# Sequence changes in a minibinder against a DUF1795 domain-containing protein

The target was a DUF1795 domain-containing protein from Pseudomonadota.

Target sequence: MRYHFQEGHIEAPDHVTDRTVHLLAPTPGTGEMTVAISKDLLEAGETPPEFLQRQLGDLSRQVAKFSRGEVQPATLGAPEQKIGGSKFTVSYKQQGRMVHHVQSLFLLPDGRTVLNLTFSLPVPFTEEHLRQVDGVLASFVLRQ

Starting binder sequence: SATVTALLMYILRQRVSRMLSRGPSGADPAELYAAAQAYRALLRAAQAPDSEEGNRFVEELFRAARRMEEERRRQ

The two are predicted to dock like this:
Amino acid sequence: MRYHFQEGHIEAPDHVTDRTVHLLAPTPGTGEMTVAISKDLLEAGETPPEFLQRQLGDLSRQVAKFSRGEVQPATLGAPEQKIGGSKFTVSYKQQGRMVHHVQSLFLLPDGRTVLNLTFSLPVPFTEEHLRQVDGVLASFVLRQ
Amino acid sequence: SATVTALLMYILRQRVSRMLSRGPSGADPAELYAAAQAYRALLRAAQAPDSEEGNRFVEELFRAARRMEEERRRQ
Repeated sequence: MRYHFQEGHIEAPDHVTDRTVHLLAPTPGTGEMTVAISKDLLEAGETPPEFLQRQLGDLSRQVAKFSRGEVQPATLGAPEQKIGGSKFTVSYKQQGRMVHHVQSLFLLPDGRTVLNLTFSLPVPFTEEHLRQVDGVLASFVLRQ
Repeated sequence: SATVTALLMYILRQRVSRMLSRGPSGADPAELYAAAQAYRALLRAAQAPDSEEGNRFVEELFRAARRMEEERRRQ
């Protein structure tokens, strides 16, 4: 199959799943958040709330000191073309350290692709950090 | 960096959670083996190869993959 990415395309094997994660790592010392962009597909007949429940699954049983904030509505893109979705905060202990995420999820117009934007800091998110998250989400422009 | 590896581990755990929630017929054992190996590599990148919690998760994934292989042979 022809597989397209930013620099071009290749002829990839026909029976593969794209597991790409776009990872934006901050310049050391700037205090910027790490950003990950990833995709998942809804299963046949799965609703976005069911997807979220399966996504969060057994994580509370898998890690120490798990805490999840209230699921809040979120928007992706500019007001004239915004896509509705959800976001929530997560914290847990991993490898002896607390980690903090904001995860956001959006069902794209194809009705199957769930776009995840997940933000990470080594400290709890402040209100200013949350405004920066919303700014990144608002900057989204769907290709085509 | 520690933040990068933590985020990749988080994403991988969520993908595994979805694989396992499909039940015995829903996940490919090869995907679970690959996920276990990826998580182990992330533990090394995080400079935590001896993490009990992390290695327990890796062992659970290998165990799940072997169970699904056995169930597919019976079908």

All structures and binding effects described here were predicted by computation, and none was measured in a laboratory.

(1) In binder helix 1, Arg15 was changed to Tyr and Arg18 to Gly. Arg15 had hydrogen-bonded to the backbone of target Arg19, while Arg18 had formed salt bridges with target Glu43 and Glu46 and lain against Phe51 and Gln55. The predicted result was a loss of binding. Tyr15 only grazed the target, and Gly18 made just a backbone hydrogen bond to target Arg54. The lost salt bridges probably contributed, although neither change was tested alone.

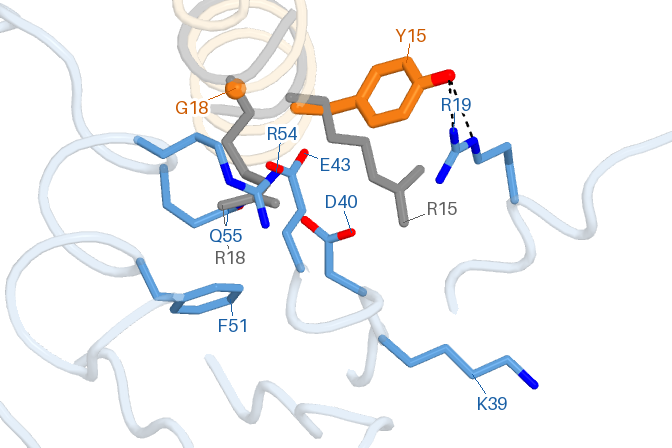
Arg15 to Tyr and Arg18 to Gly, with old side chains in gray, new ones in orange and target residues, including Arg19, Glu43 and Arg54, in blue. Dashes in these pictures mark polar contacts in a single prediction; the text counts only contacts that most of the models share.

(2) Met9, which rested against target Gln94 from helix 1, was changed to Arg. This variant was predicted to bind worse and was dropped. It could not be placed reliably on the target, so no contacts were available to explain the loss.

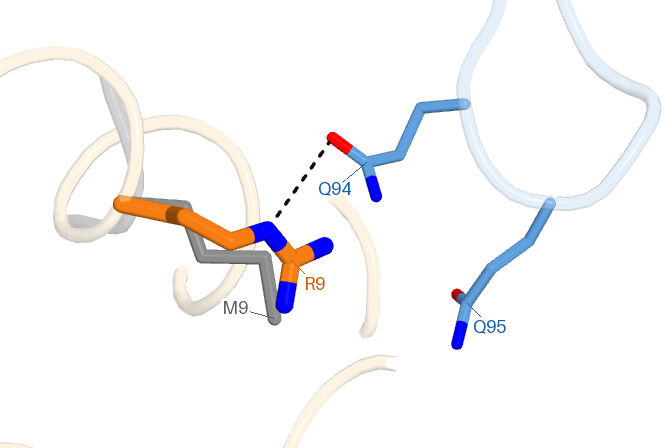
Met9 to Arg, with target Gln94 and Gln95.

(3) Leu7 was changed to Ile and Arg15 to Asn. Leu7 had sat on the target strand residues Thr34, Ala36, His101, Thr118 and Ser120, and Arg15 against target Arg19. Modelled recognition of the target deteriorated. Ile7 kept the same partners, but Asn15 only brushed target Asp40, and binder Arg18 lost its bonds to target Leu41 and Glu43. Asn may have been too short to replace Arg, though a cost from Ile could not be excluded.

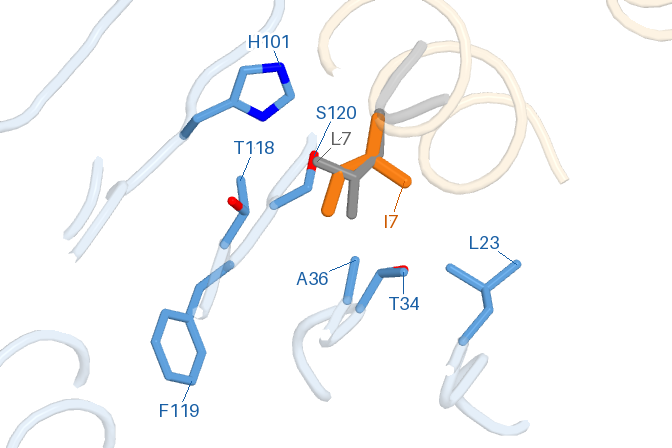
Leu7 to Ile, with target Thr34, Ala36, His101, Thr118 and Ser120.

(4) In the binder's loops, Pro24 was changed to Glu and Ser51 to Asp. Pro24 had made no lasting contact, whereas Ser51 had hydrogen-bonded to target Gln95. The computed result was an improvement in binding, and this variant replaced the starting design as the parent sequence. Glu24 stayed clear of the target, and Asp51 lay against Gln95. Binder Arg18 exchanged its salt bridges with target Glu43 and Glu46 for one with Asp40. These contacts did not clearly account for the gain.

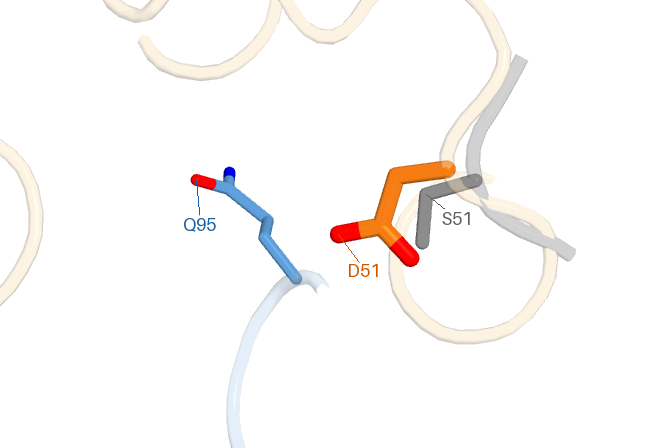
Ser51 to Asp, with target Gln95.

(5) Gln14 in helix 1 was changed to Arg, and Ala46 in helix 2 to Thr. Gln14 had touched target Gln55 and hydrogen-bonded to Gln103, while Ala46 had grazed target Gln95. The variant was set aside, with far worse predicted binding. No dependable bound arrangement emerged. A long, charged side chain may have fitted poorly at position 14, but its effect was not isolated.

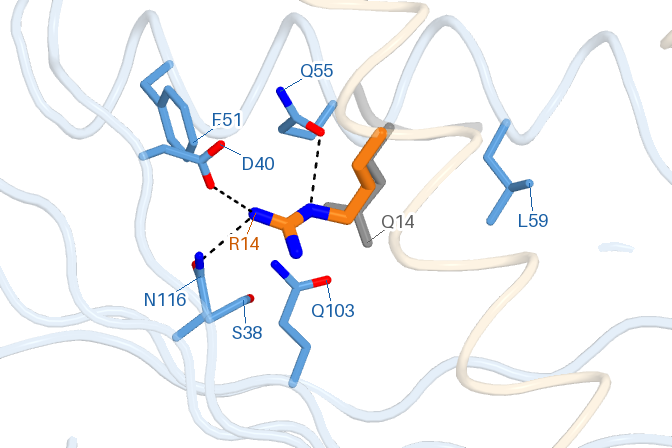
Gln14 to Arg, with target Phe51, Gln55, Leu59 and Gln103.

(6) Late in helix 1, Ser17 was changed to Ala and Ser21 to Phe. Both serines had hydrogen-bonded to target Arg54, Ser17 to its backbone. With these changes, recognition was predicted to decline. Ala17 contacted target Asp58, and Phe21 lay against Asp58 and Arg61. Nonpolar contact with this charged stretch of helix was probably a poor substitute for the serine hydrogen bonds.

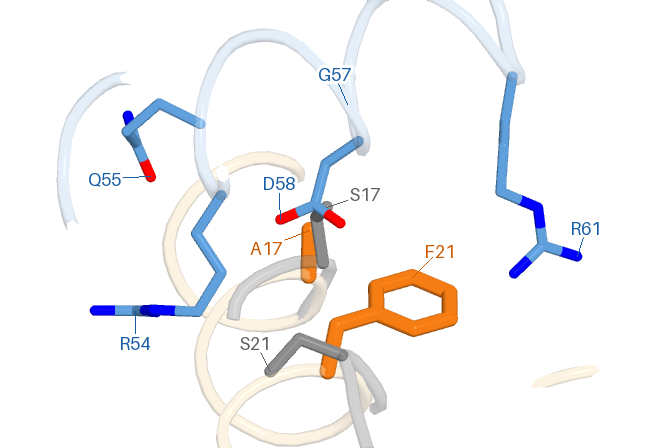
Ser17 to Ala and Ser21 to Phe, with target Arg54, Asp58 and Arg61.

(7) Met9 was changed to Gln and Gln14 to Leu. In the parent sequence, Met9 only skimmed target Gln94 and Gln95, and Gln14 contacted target Gln55 and Gln103. The result was stronger predicted binding, and both changes were carried forward. Gln9 hydrogen-bonded to Gln94 and Gln95, while Leu14 gave up the bond to Gln103 and packed against target Gln55 and Leu56. Binder Arg18 returned from target Asp40 to Glu43 and Glu46. The polar pairing at position 9, the nonpolar packing at position 14, or both could have produced the gain.

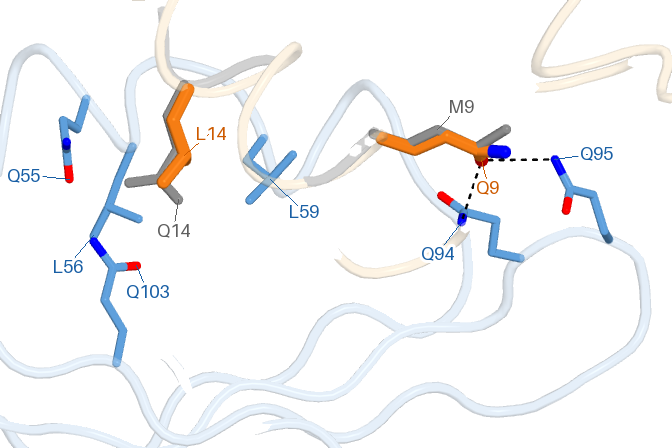
Gln14 to Leu and Met9 to Gln, with target Gln55, Leu56, Gln94 and Gln95.

(8) Ser17 was changed to Val, and Tyr39 in helix 2 to Thr. Ser17 had hydrogen-bonded to the target backbone at Arg54, Gln55 and Gly57, and Tyr39 had scarcely reached target Gln94. This variant bound far worse in the model and was discarded. Val17 made only glancing contacts, and Thr39 none that persisted. As with Ala17, the missing hydroxyl was a plausible cause, since neither replacement side chain can hydrogen-bond.

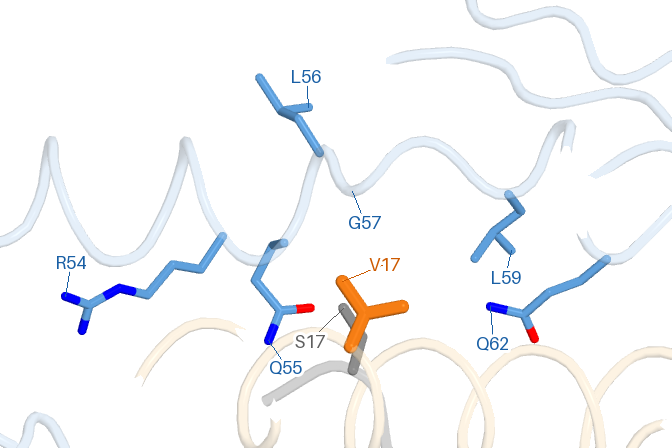
Ser17 to Val, with target Arg54, Gln55, Gly57 and Gln62.

(9) Leu7, still seated among target Thr34, Ala36, His101, Thr118 and Ser120, was changed to Tyr. Predicted recognition deteriorated sharply. The binder's position on the target became uncertain, which suggested that this site could not accommodate a larger aromatic side chain with a polar tip.

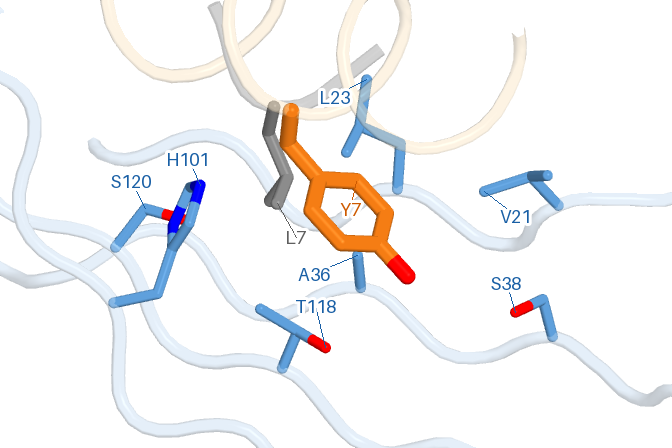
Leu7 to Tyr, with target Ala36, His101, Thr118 and Ser120.

(10) Leu14 was changed to Val, and Phe57 in helix 3 to Trp. Leu14 had packed against target Gln55 and Leu56, and Phe57 had lightly touched target Gln62. The computed result was a large loss of binding. Trp57 gained a hydrogen bond to Gln62, but Val14 no longer reached Leu56, and binder Arg18 lost its salt bridge to target Glu43. The shorter Val, which is also less suited to helices, may have been responsible, although the bulkier Trp could have contributed.

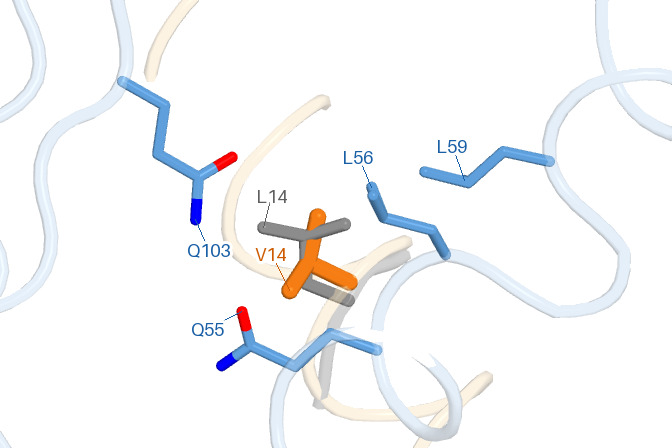
Leu14 to Val, with target Gln55, Leu56, Leu59 and Gln103.

(11) Val4, which lay against target Ala25 near the start of helix 1, was changed to Ala. The variant was predicted to bind better and became the parent sequence. Ala4 made only marginal contact with target Leu23 and Thr34. Binder Thr3 shifted from target Thr34 and Pro122 to Ser120 and Leu121, binder Arg15 gained a hydrogen bond to the backbone of target Lys39, and binder Gln9 lost its bond to target Gln95. The smaller side chain may have let the helix settle more favorably.

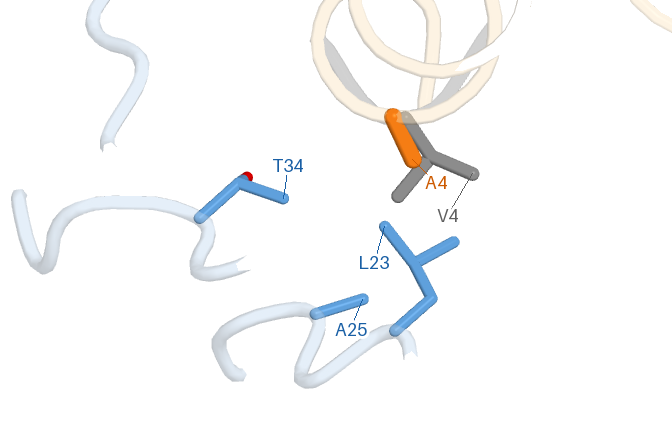
Val4 to Ala, with target Leu23, Ala25 and Thr34.

(12) Met68 in helix 3, which had no regular partner on the target, was changed to Val. Modelled recognition continued essentially unaltered, and the parent sequence was retained. Val68 also lay outside the interface, which probably explained the tolerance.

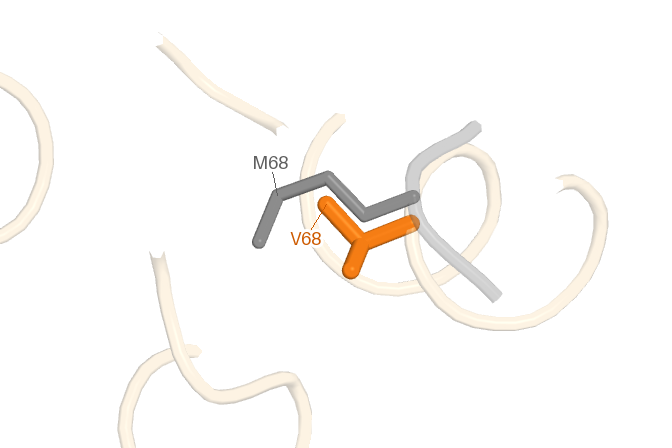
Met68 to Val, with no target residue near enough to be drawn.

(13) Arg13 in helix 1 was changed to Asn, and Arg15 to Asp. Arg13 had lain along target Leu59 and Val63 and hydrogen-bonded to Gln62. Arg15 had bonded to the target backbone at Arg19 and Lys39 and formed a salt bridge with Asp40. The predicted result was a severe loss of binding. The complex could not be modelled with confidence. Both replacements presumably lacked the reach of Arg, and Asp15 may also have been repelled by target Asp40.

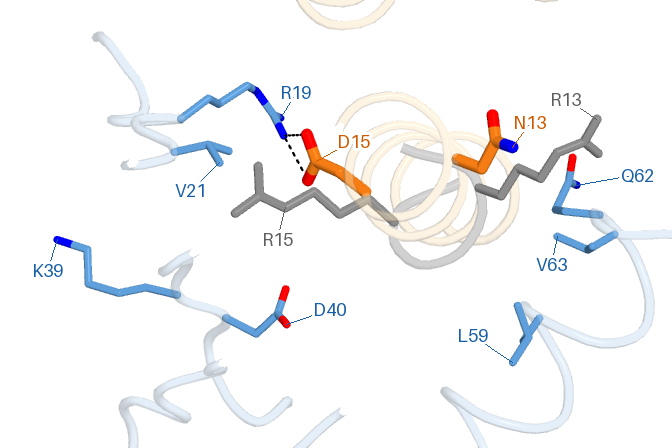
Arg15 to Asp and Arg13 to Asn, with target Arg19, Asp40, Leu59 and Gln62.

(14) Thr3 was changed to Val and Ala46 to Gly. Thr3 had rested on target Ser120 and Leu121, and Ala46 had just reached target Gln95. The variant was dropped, its computed binding being far worse. Val3 contacted target Ser120 and Pro122, and Gly46 still grazed Gln95. These small differences did not explain so large a loss, although Gly might have destabilized helix 2.

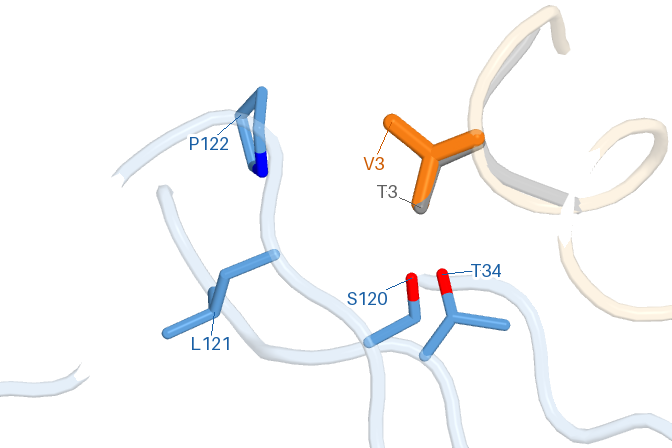
Thr3 to Val, with target Thr34, Ser120, Leu121 and Pro122.

(15) Leu14 was changed back to Gln, and the loop residue Ala48 to Asp. Leu14 had contacted target Gln55 and Leu56, and Ala48 target Gln95. Recognition was predicted to deteriorate greatly. Gln14 hydrogen-bonded to target Gln55 and Gln103 but did not pack against Leu56, while Asp48 remained against Gln95. Together with variants 7 and 10, this suggested that nonpolar contact with Leu56 was worth more than hydrogen bonds here, though each comparison included a second change.

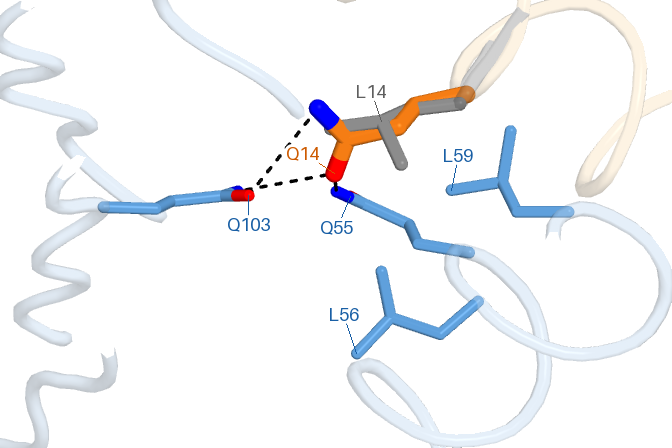
Leu14 to Gln, with target Gln55, Leu56, Leu59 and Gln103.

(16) Arg13, which contacted target Leu59 and Val63 and hydrogen-bonded to Gln62, was changed to Lys. The result was a large loss of predicted binding. Lys13 kept only faint contact with Gln62, and binder Ser17 lost its hydrogen bonds to the target backbone at Arg54 and Gln55. Positive charge alone thus appeared insufficient, and the site probably relied on the length and flat, hydrogen-bonding guanidinium group of Arg.

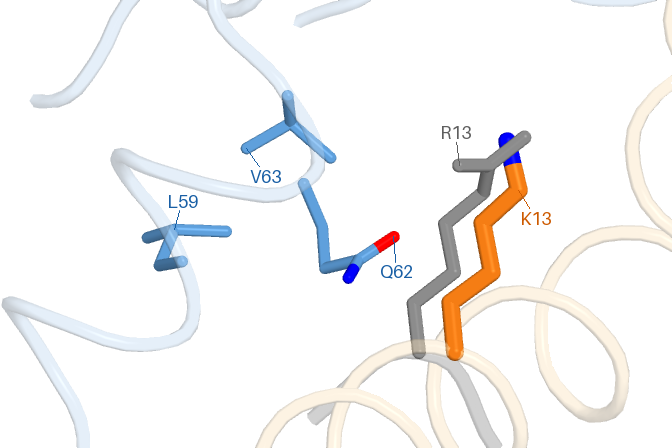
Arg13 to Lys, with target Leu59, Gln62 and Val63.

The best design was variant 11, which carried Val4 to Ala, Met9 to Gln, Gln14 to Leu, Pro24 to Glu and Ser51 to Asp. It was predicted to bind far better than the starting design, and its interface was modelled with confidence.

Final binder sequence: SATATALLQYILRLRVSRMLSRGESGADPAELYAAAQAYRALLRAAQAPDDEEGNRFVEELFRAARRMEEERRRQ

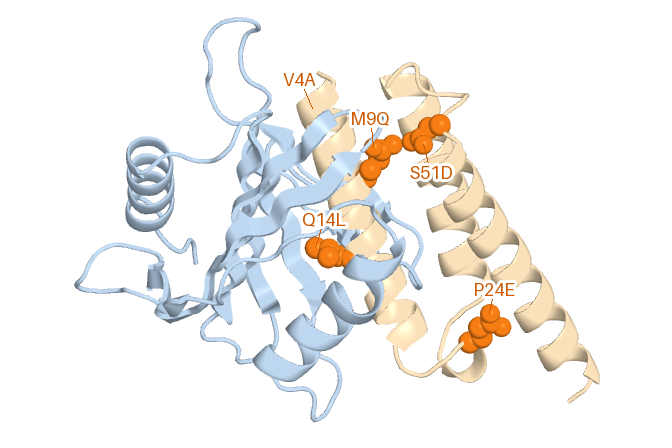
The final complex, with the target in pale blue, the binder in pale orange and side chains that differ from the start as orange spheres.

Overall, the predictions favored a binder that laid helix 1 across the target's strands and the adjoining helix. Along its nonpolar face, they favored a small Ala at position 4, Leu7 on the strand surface around target Ala36 and His101, and probably Leu14 reaching target Leu56. Binder Tyr10, which lay against target Leu59, Val90 and Tyr92 and hydrogen-bonded to Gln103, was also central, with binder Leu8 and Ile11 covering target Val21, but these positions were never varied.

Among polar residues, the clearest preference was for Arg13 beside target Leu59, Gln62 and Val63. Paired changes also supported Gln9 facing target Gln94, Ser17 bonding to the target helix backbone, and Arg15 and Arg18 reaching target Asp40 and Glu46. Outside helix 1, binder Arg22 and Glu31 formed salt bridges with target Glu43 and Arg19, respectively, and binder Ala48 and Asp51 met target Gln95.

Single changes argued against Tyr at position 7, Arg at 9 and Lys at 13. Less directly, the predictions disfavored replacing Leu14 with a shorter or polar residue, removing the hydroxyl of Ser17, or giving up the arginines at 15 and 18.